Mutations in a minibinder against a sigma-70 family RNA polymerase sigma factor

The target was a sigma-70 family RNA polymerase sigma factor.

Target sequence: MPAHATYSEDELISLLKAGSQQAFSYLYDHYSKAIYGIIFNIVGEEAEAEDVLQQFFLKVWKSIATYEKEKGRLFTWMLNIARNSAIDFTRSKKAKMENNIRSIEKNVFEINKKHQETINTDHIGLRKLVDNLKADHREIINLAYYEGYTQEEIALKLNMPLGSVKTKVRQAILQLRSIMGK

Starting binder sequence: SFDFFLDDEDFRKELVNFGLDQLKSKADRYSDQEDLIDSVEIDLIFFFAIVKIFNDPDQMSEFVEEVLEFFEENEDEDLDTIKRKFREKFL

The two are predicted to dock like this:
Amino acid sequence: MPAHATYSEDELISLLKAGSQQAFSYLYDHYSKAIYGIIFNIVGEEAEAEDVLQQFFLKVWKSIATYEKEKGRLFTWMLNIARNSAIDFTRSKKAKMENNIRSIEKNVFEINKKHQETINTDHIGLRKLVDNLKADHREIINLAYYEGYTQEEIALKLNMPLGSVKTKVRQAILQLRSIMGK
Amino acid sequence: SFDFFLDDEDFRKELVNFGLDQLKSKADRYSDQEDLIDSVEIDLIFFFAIVKIFNDPDQMSEFVEEVLEFFEENEDEDLDTIKRKFREKFL
């Protein structure tokens, strides 16, 4: 209701730190769409993004006592948690998939179908930013931003000279800046 | 739409503090400072893209460009000097 639906950021933070369930419901109602979008752009699959979103709110519940307003706004703090949670999930999924391949797991056909559907889904404008990149720049940005690899790690992963990776990163940044200004 | 920031000054302070946090948190992972700076520039672009979804940031893109230009102009300075100049110029 309108009278209940508005907390100042300071009020919201104080109530969250006090463990108020009503404050957490407000947080969910007002932030979950943004946080889901961030998570989905990293994990790329709806059911997985929903799972990571739930884990995100649990992490916020456990960690809100450590939040310090002087170091940044609540949104910025949550953005970092959401991104890190999604990256950790993606890395854990890749390790689990490698183990499944080694154990000769079934359903390879179904896995490929789900991955294709996930790749084609766009839930917020961040995917538009990335989709406007040239294909080789998009691959570099996915590894650098969504998977969190350094340029050295990308070079090893792609079996590409480090200098070539650095050039492609720089070119991708220039393309992103051009898109950002529109 | 939900506004995460009070005004343009609030956004500017948040962007700058985010950049400082990324420089600090990522420093140990990068042996090449130019690579660190490129990574932080990507983080800043995506921070703005997320904010743009939830705010009307007509003037914010110009400020983001100013911050990116600062990093490109100062990439050859040592990291402590970059952080100090960054704070002095934008905070």

All structures and binding outcomes here were predicted by computer rather than measured.

The first mutant carried I53Q. In the binder's second helix, I53 had only grazed target I124, G125 and L126. Per the model, the mutation probably enhanced recognition, and the mutant became the parent. Q53 packed against target G125, and binder D21 gained a hydrogen bond to target N80. A polar side chain may have suited this edge of the hydrophobic surface.

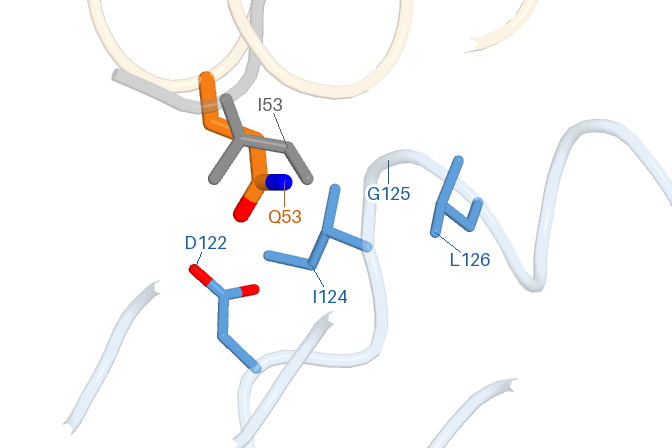
I53Q beside target I124, G125 and L126, with the old side chain gray, the new one orange and target residues blue. Throughout, dashed lines are the polar contacts of just the one model drawn; the text follows the consensus of the predictions, so the two can differ.

D21K+E34R reversed the charge of D21, in the first helix, which hydrogen-bonded to target N80, and of E34, in the second, which formed a salt bridge with target K166. The pair likely disfavored complex formation severely and was dropped. No reliable pose emerged. Placing positive charges near target lysines may have been repulsive, though neither mutation was tested alone.

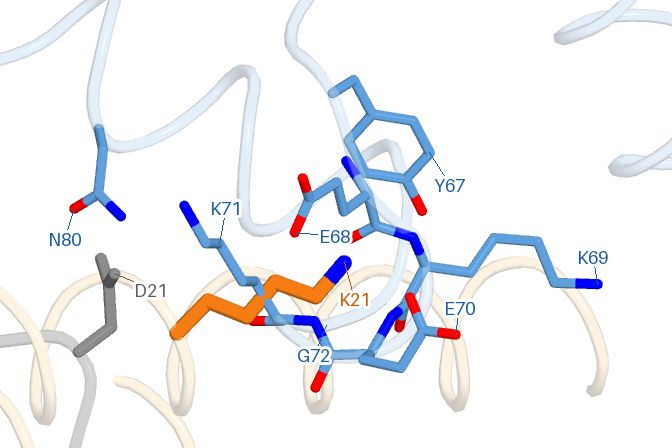
D21K, overlaid on the parent's pose, near target K69, K71 and N80.

In K26S+E41D, the first-helix K26 had lain near the like charge of target R83, while the second-helix E41 had paired with target R170. Computationally, this mutant bound far less favorably than the parent, and it could not be placed with confidence. Any relief of repulsion at position 26 was perhaps outweighed by the shorter reach of aspartate at 41.

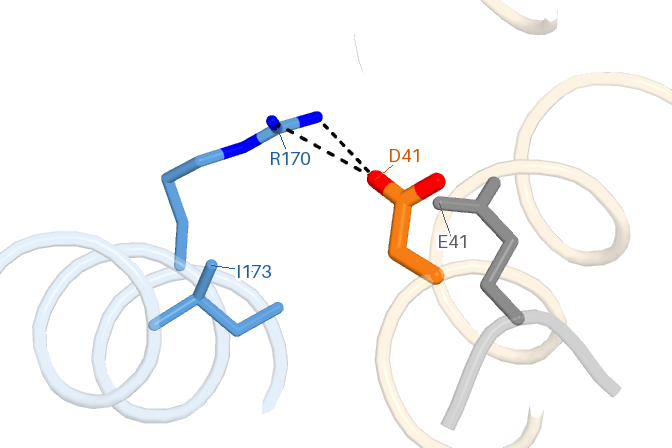
E41D near target R170 and I173.

Y30K+I45V replaced a loop tyrosine resting on target T150 and a second-helix isoleucine lying against target L176 and M180. The prediction pointed to much weaker binding. K30 found no stable partner, V45 kept only M180, and the binder shifted. Binder R29 lost target G148 and T150, and D21 lost its hydrogen bond. Reduced packing at either mutated site could have unseated the binder.

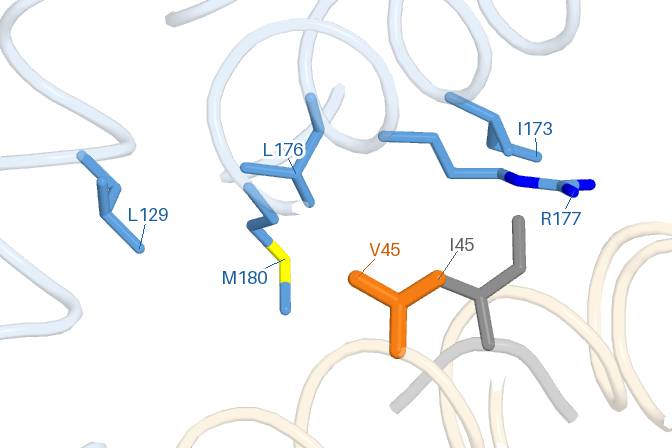
I45V near target L176, R177 and M180.

D32A+L68R altered a loop aspartate paired with target K166 and a third-helix leucine packed against target R177. Per the model, the mutations probably impaired recognition, and the parent was retained. A32 scarcely reached K166, and R68 set a positive charge beside R177. Both changes were plausibly unfavorable, and new polar contacts, including one from binder E34 to target R170, apparently did not compensate.

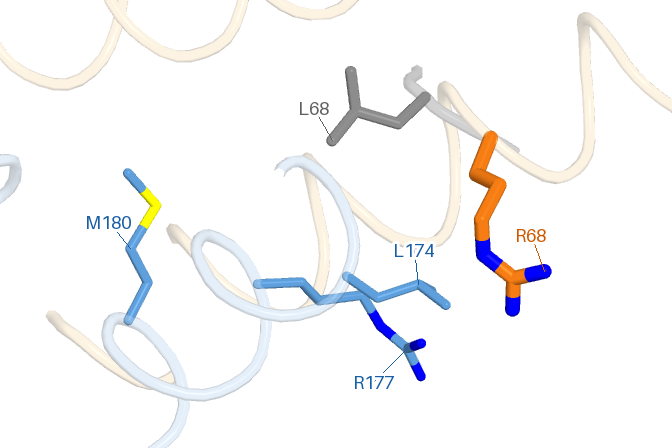
L68R near target L174, R177 and M180.

F4I lay in the N-terminal loop, where F4 packed against target F75 and hydrogen-bonded through its backbone to target R73. The mutation likely left complex formation essentially unaffected and was not carried forward. I4 preserved both interactions, suggesting that they did not require an aromatic ring.

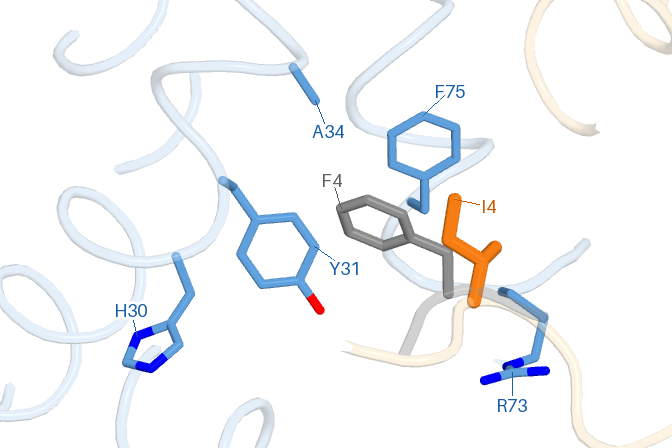
F4I near target Y31, R73 and F75.

F46L changed a second-helix residue nestled among target L126, L129, V130, I141, Y145, Y146 and L176. Computationally, the mutant bound less favorably than the parent. L46 reached only L126 and Y145, and binder I50 lost its packing against target F75. Leucine, although hydrophobic, was probably too small to fill the pocket.

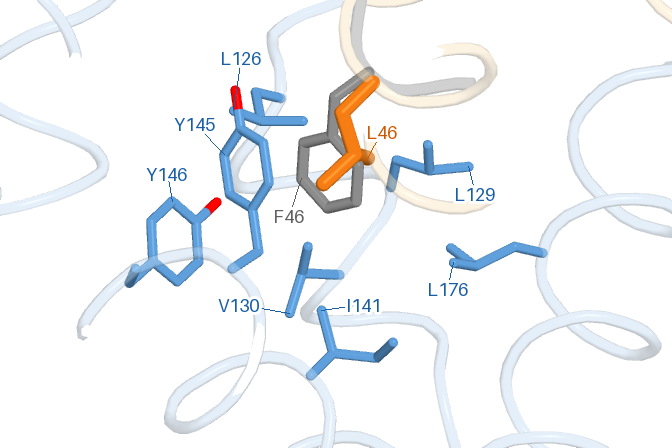
F46L among target L126, L129, V130, I141, Y145, Y146 and L176.

Q22K+L68F combined a mutation in the first helix, where Q22 brushed target N80 and R83, with one at L68, which lay against target R177. Predicted binding fell sharply, and no dependable pose was found. A lysine near R83 could have been repelled, or the phenylalanine could have crowded R177, but the two effects could not be separated.

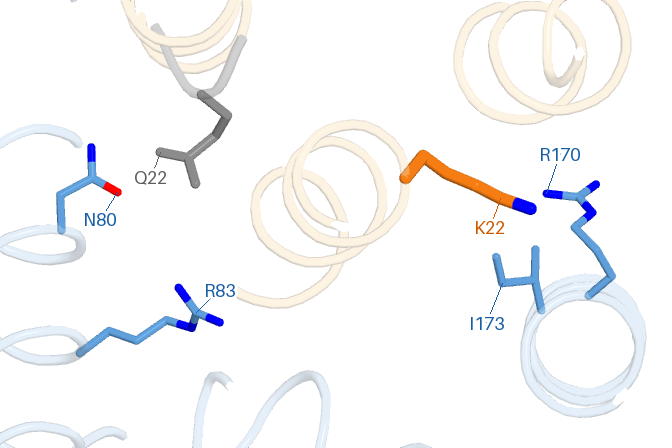
Q22K, overlaid on the parent's pose, near target N80 and R83.

N17L+D21N changed the first helix, where N17 lightly touched target K71 and D21 hydrogen-bonded to target N80. Per the model, the pair probably enhanced recognition, and this mutant became the parent. N21 packed against K71 and hydrogen-bonded to its backbone, while L17 just reached target E70 and G72. Binder F18 lost contact with target L79. The helix may have fitted better against this target loop, though neither mutation could be credited alone.

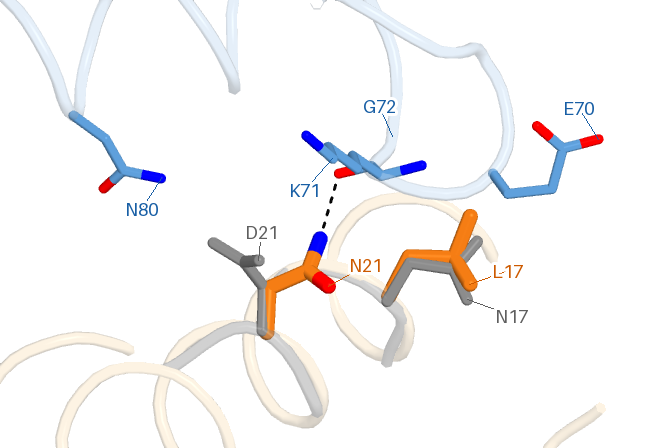
N17L+D21N near target E70, K71, G72 and N80.

N21S then shortened the asparagine that engaged target K71. The mutation likely made little difference to complex formation, and N21 was kept. S21 only skimmed target N80, but binder L17 now packed against K71. The asparagine's hydrogen bond therefore seemed dispensable, perhaps because the leucine made up for it.

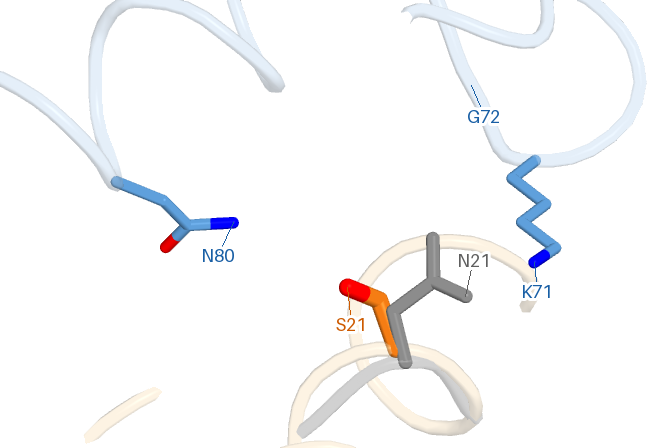
N21S near target K71, G72 and N80.

Y30D+L68I replaced the binder residues that packed against target T150 and R177, respectively. Computationally, the mutant bound far less favorably than the parent and had no trustworthy pose. Aspartate lacked the broad face of tyrosine, and isoleucine branched closer to the helix backbone than leucine, so either might have spoiled the fit.

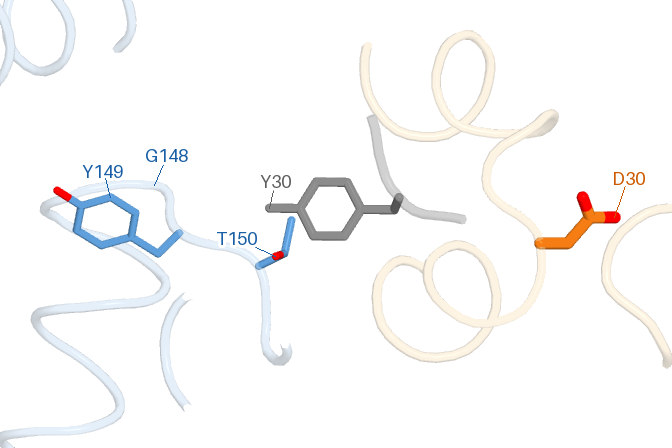
Y30D, overlaid on the parent's pose, near target G148, Y149 and T150.

In L17G+D38N, L17 had been at the fringe of target E70 and G72, while the second-helix D38 had hydrogen-bonded to target Q151 and lain against V169 and I173. The pair appeared to hurt predicted binding and was set aside. G17 made no lasting contact, and binder N21 stopped packing against target K71. N38 kept its packing but switched its hydrogen bond to target R170. Glycine may have loosened the first helix, or the lost charge near R170 may have mattered.

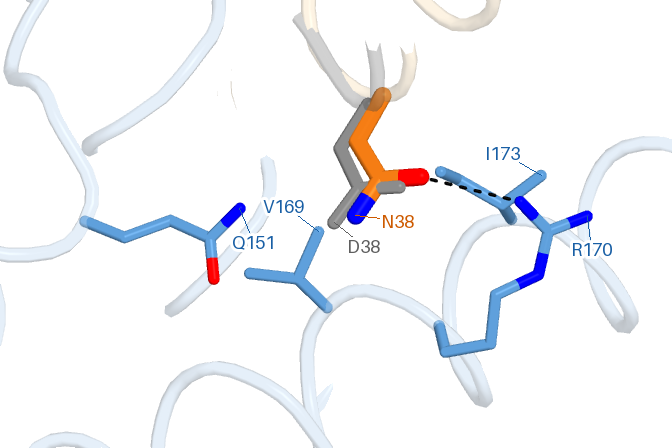
D38N near target Q151, V169, R170 and I173.

F46D+A49P altered the pocket-filling F46 and, a turn further along the helix, an alanine that barely met target L126 and L129. Per the model, recognition was probably severely impaired, and no credible pose remained. Burying a carboxylate among hydrophobic residues is costly, and proline interrupts helical hydrogen bonding, so either mutation might have sufficed.

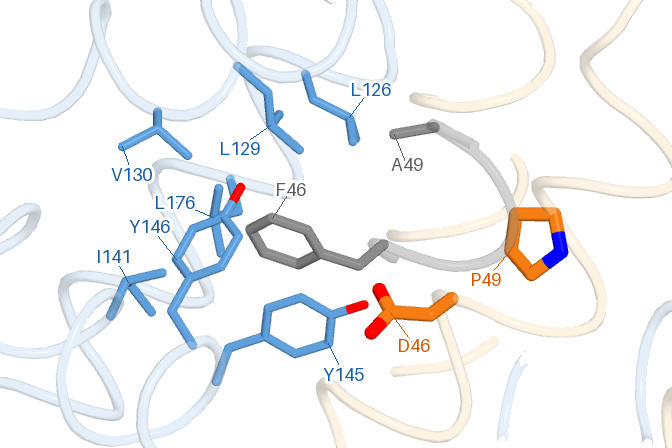
F46D+A49P, overlaid on the parent's pose, near target L126, L129, I141 and Y145.

Y30L+E41D changed the tyrosine on target T150 and a glutamate that, in this parent, only grazed target I173. The mutations likely disfavored complex formation strongly, leaving the pose undetermined. Hydrophobicity at position 30 did not rescue this mutant, but the accompanying E41D prevented any firm conclusion about the ring.

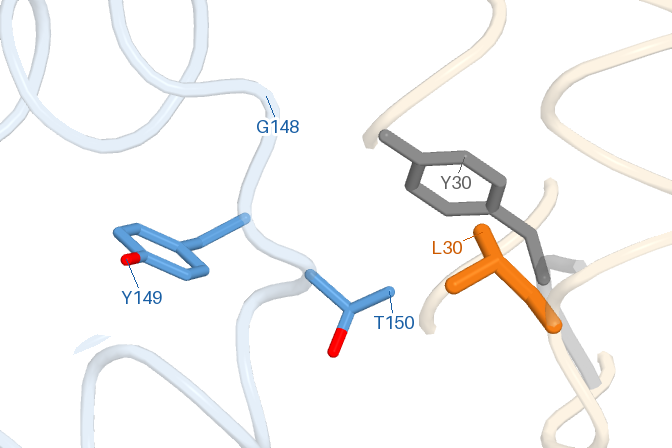
Y30L, overlaid on the parent's pose, near target G148, Y149 and T150.

Q22V+E41D replaced residues in marginal contact with target N80 and I173, respectively. Computationally, the mutant bound much less favorably than the parent, again without a reliable pose. Such slight contacts did not explain the loss. Valine and aspartate both form helices less readily than the residues they replaced, which may have contributed.

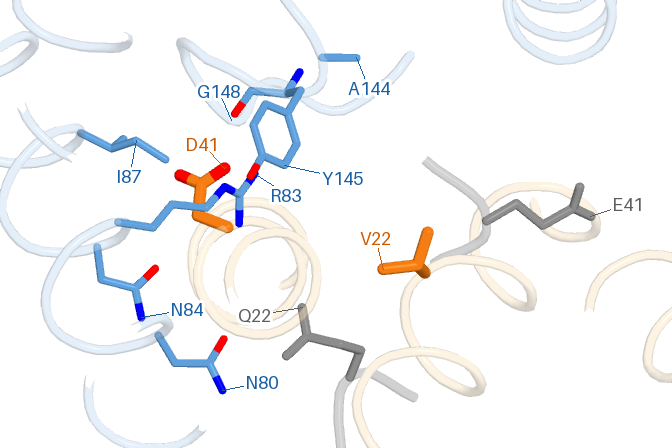
Q22V+E41D, overlaid on the parent's pose, with target N80, R83, N84 and Y145.

F4Y+D10E added a hydroxyl to the loop residue that engaged target R73 and F75, and lengthened a first-helix aspartate that had no persistent partner in this parent. The prediction indicated better binding, and both mutations were kept. Y4 packed against R73 and F75 and hydrogen-bonded to target T76, while binder F5 took over the backbone bond to R73 and L6 packed against it. Binder F18 and N21 lost packing against target T76 and K71, respectively. Since E10 still had no steady partner, the tyrosine was the likelier cause, although it was not tested alone.

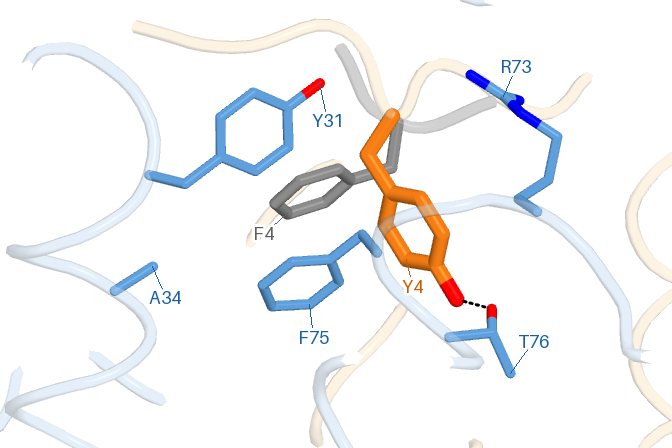
F4Y near target R73, F75 and T76.

This mutant, F4Y+D10E+N17L+D21N+I53Q relative to the start, was the best overall. It was predicted to bind far better than the starting design, with a confidently modelled interface.

Final binder sequence: SFDYFLDDEEFRKELVLFGLNQLKSKADRYSDQEDLIDSVEIDLIFFFAIVKQFNDPDQMSEFVEEVLEFFEENEDEDLDTIKRKFREKFL

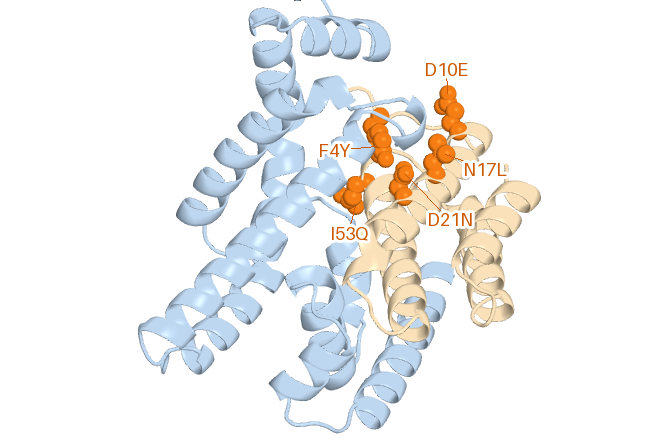
The final complex, with the target pale blue, the binder pale orange and the mutated side chains as orange spheres.

The predictions favored a hydrophobic second helix with a large aromatic residue at binder position 46, filling the target pocket around L126, I141 and Y145. Binder I42, I45, F47 and I50 extended that surface. Around it, the favored design set acidic side chains against the target's basic ones: D32 and E34 with K166, D38, E41 and E72 with R170, D43 with R83, and E65 with R177. At the edges, the models preferred glutamine at binder position 53, accepted asparagine or serine at 21 alongside L17, and supported a residue at 4 that packed against target F75, with tyrosine also reaching T76.

The clearest change to avoid was shrinking F46. Every mutant that altered binder Y30, E41 or L68 also fared worse in the predictions, as did those placing a new positive charge near the target's basic residues or a proline in the second helix. These mutations always came in pairs, so their individual costs remained uncertain.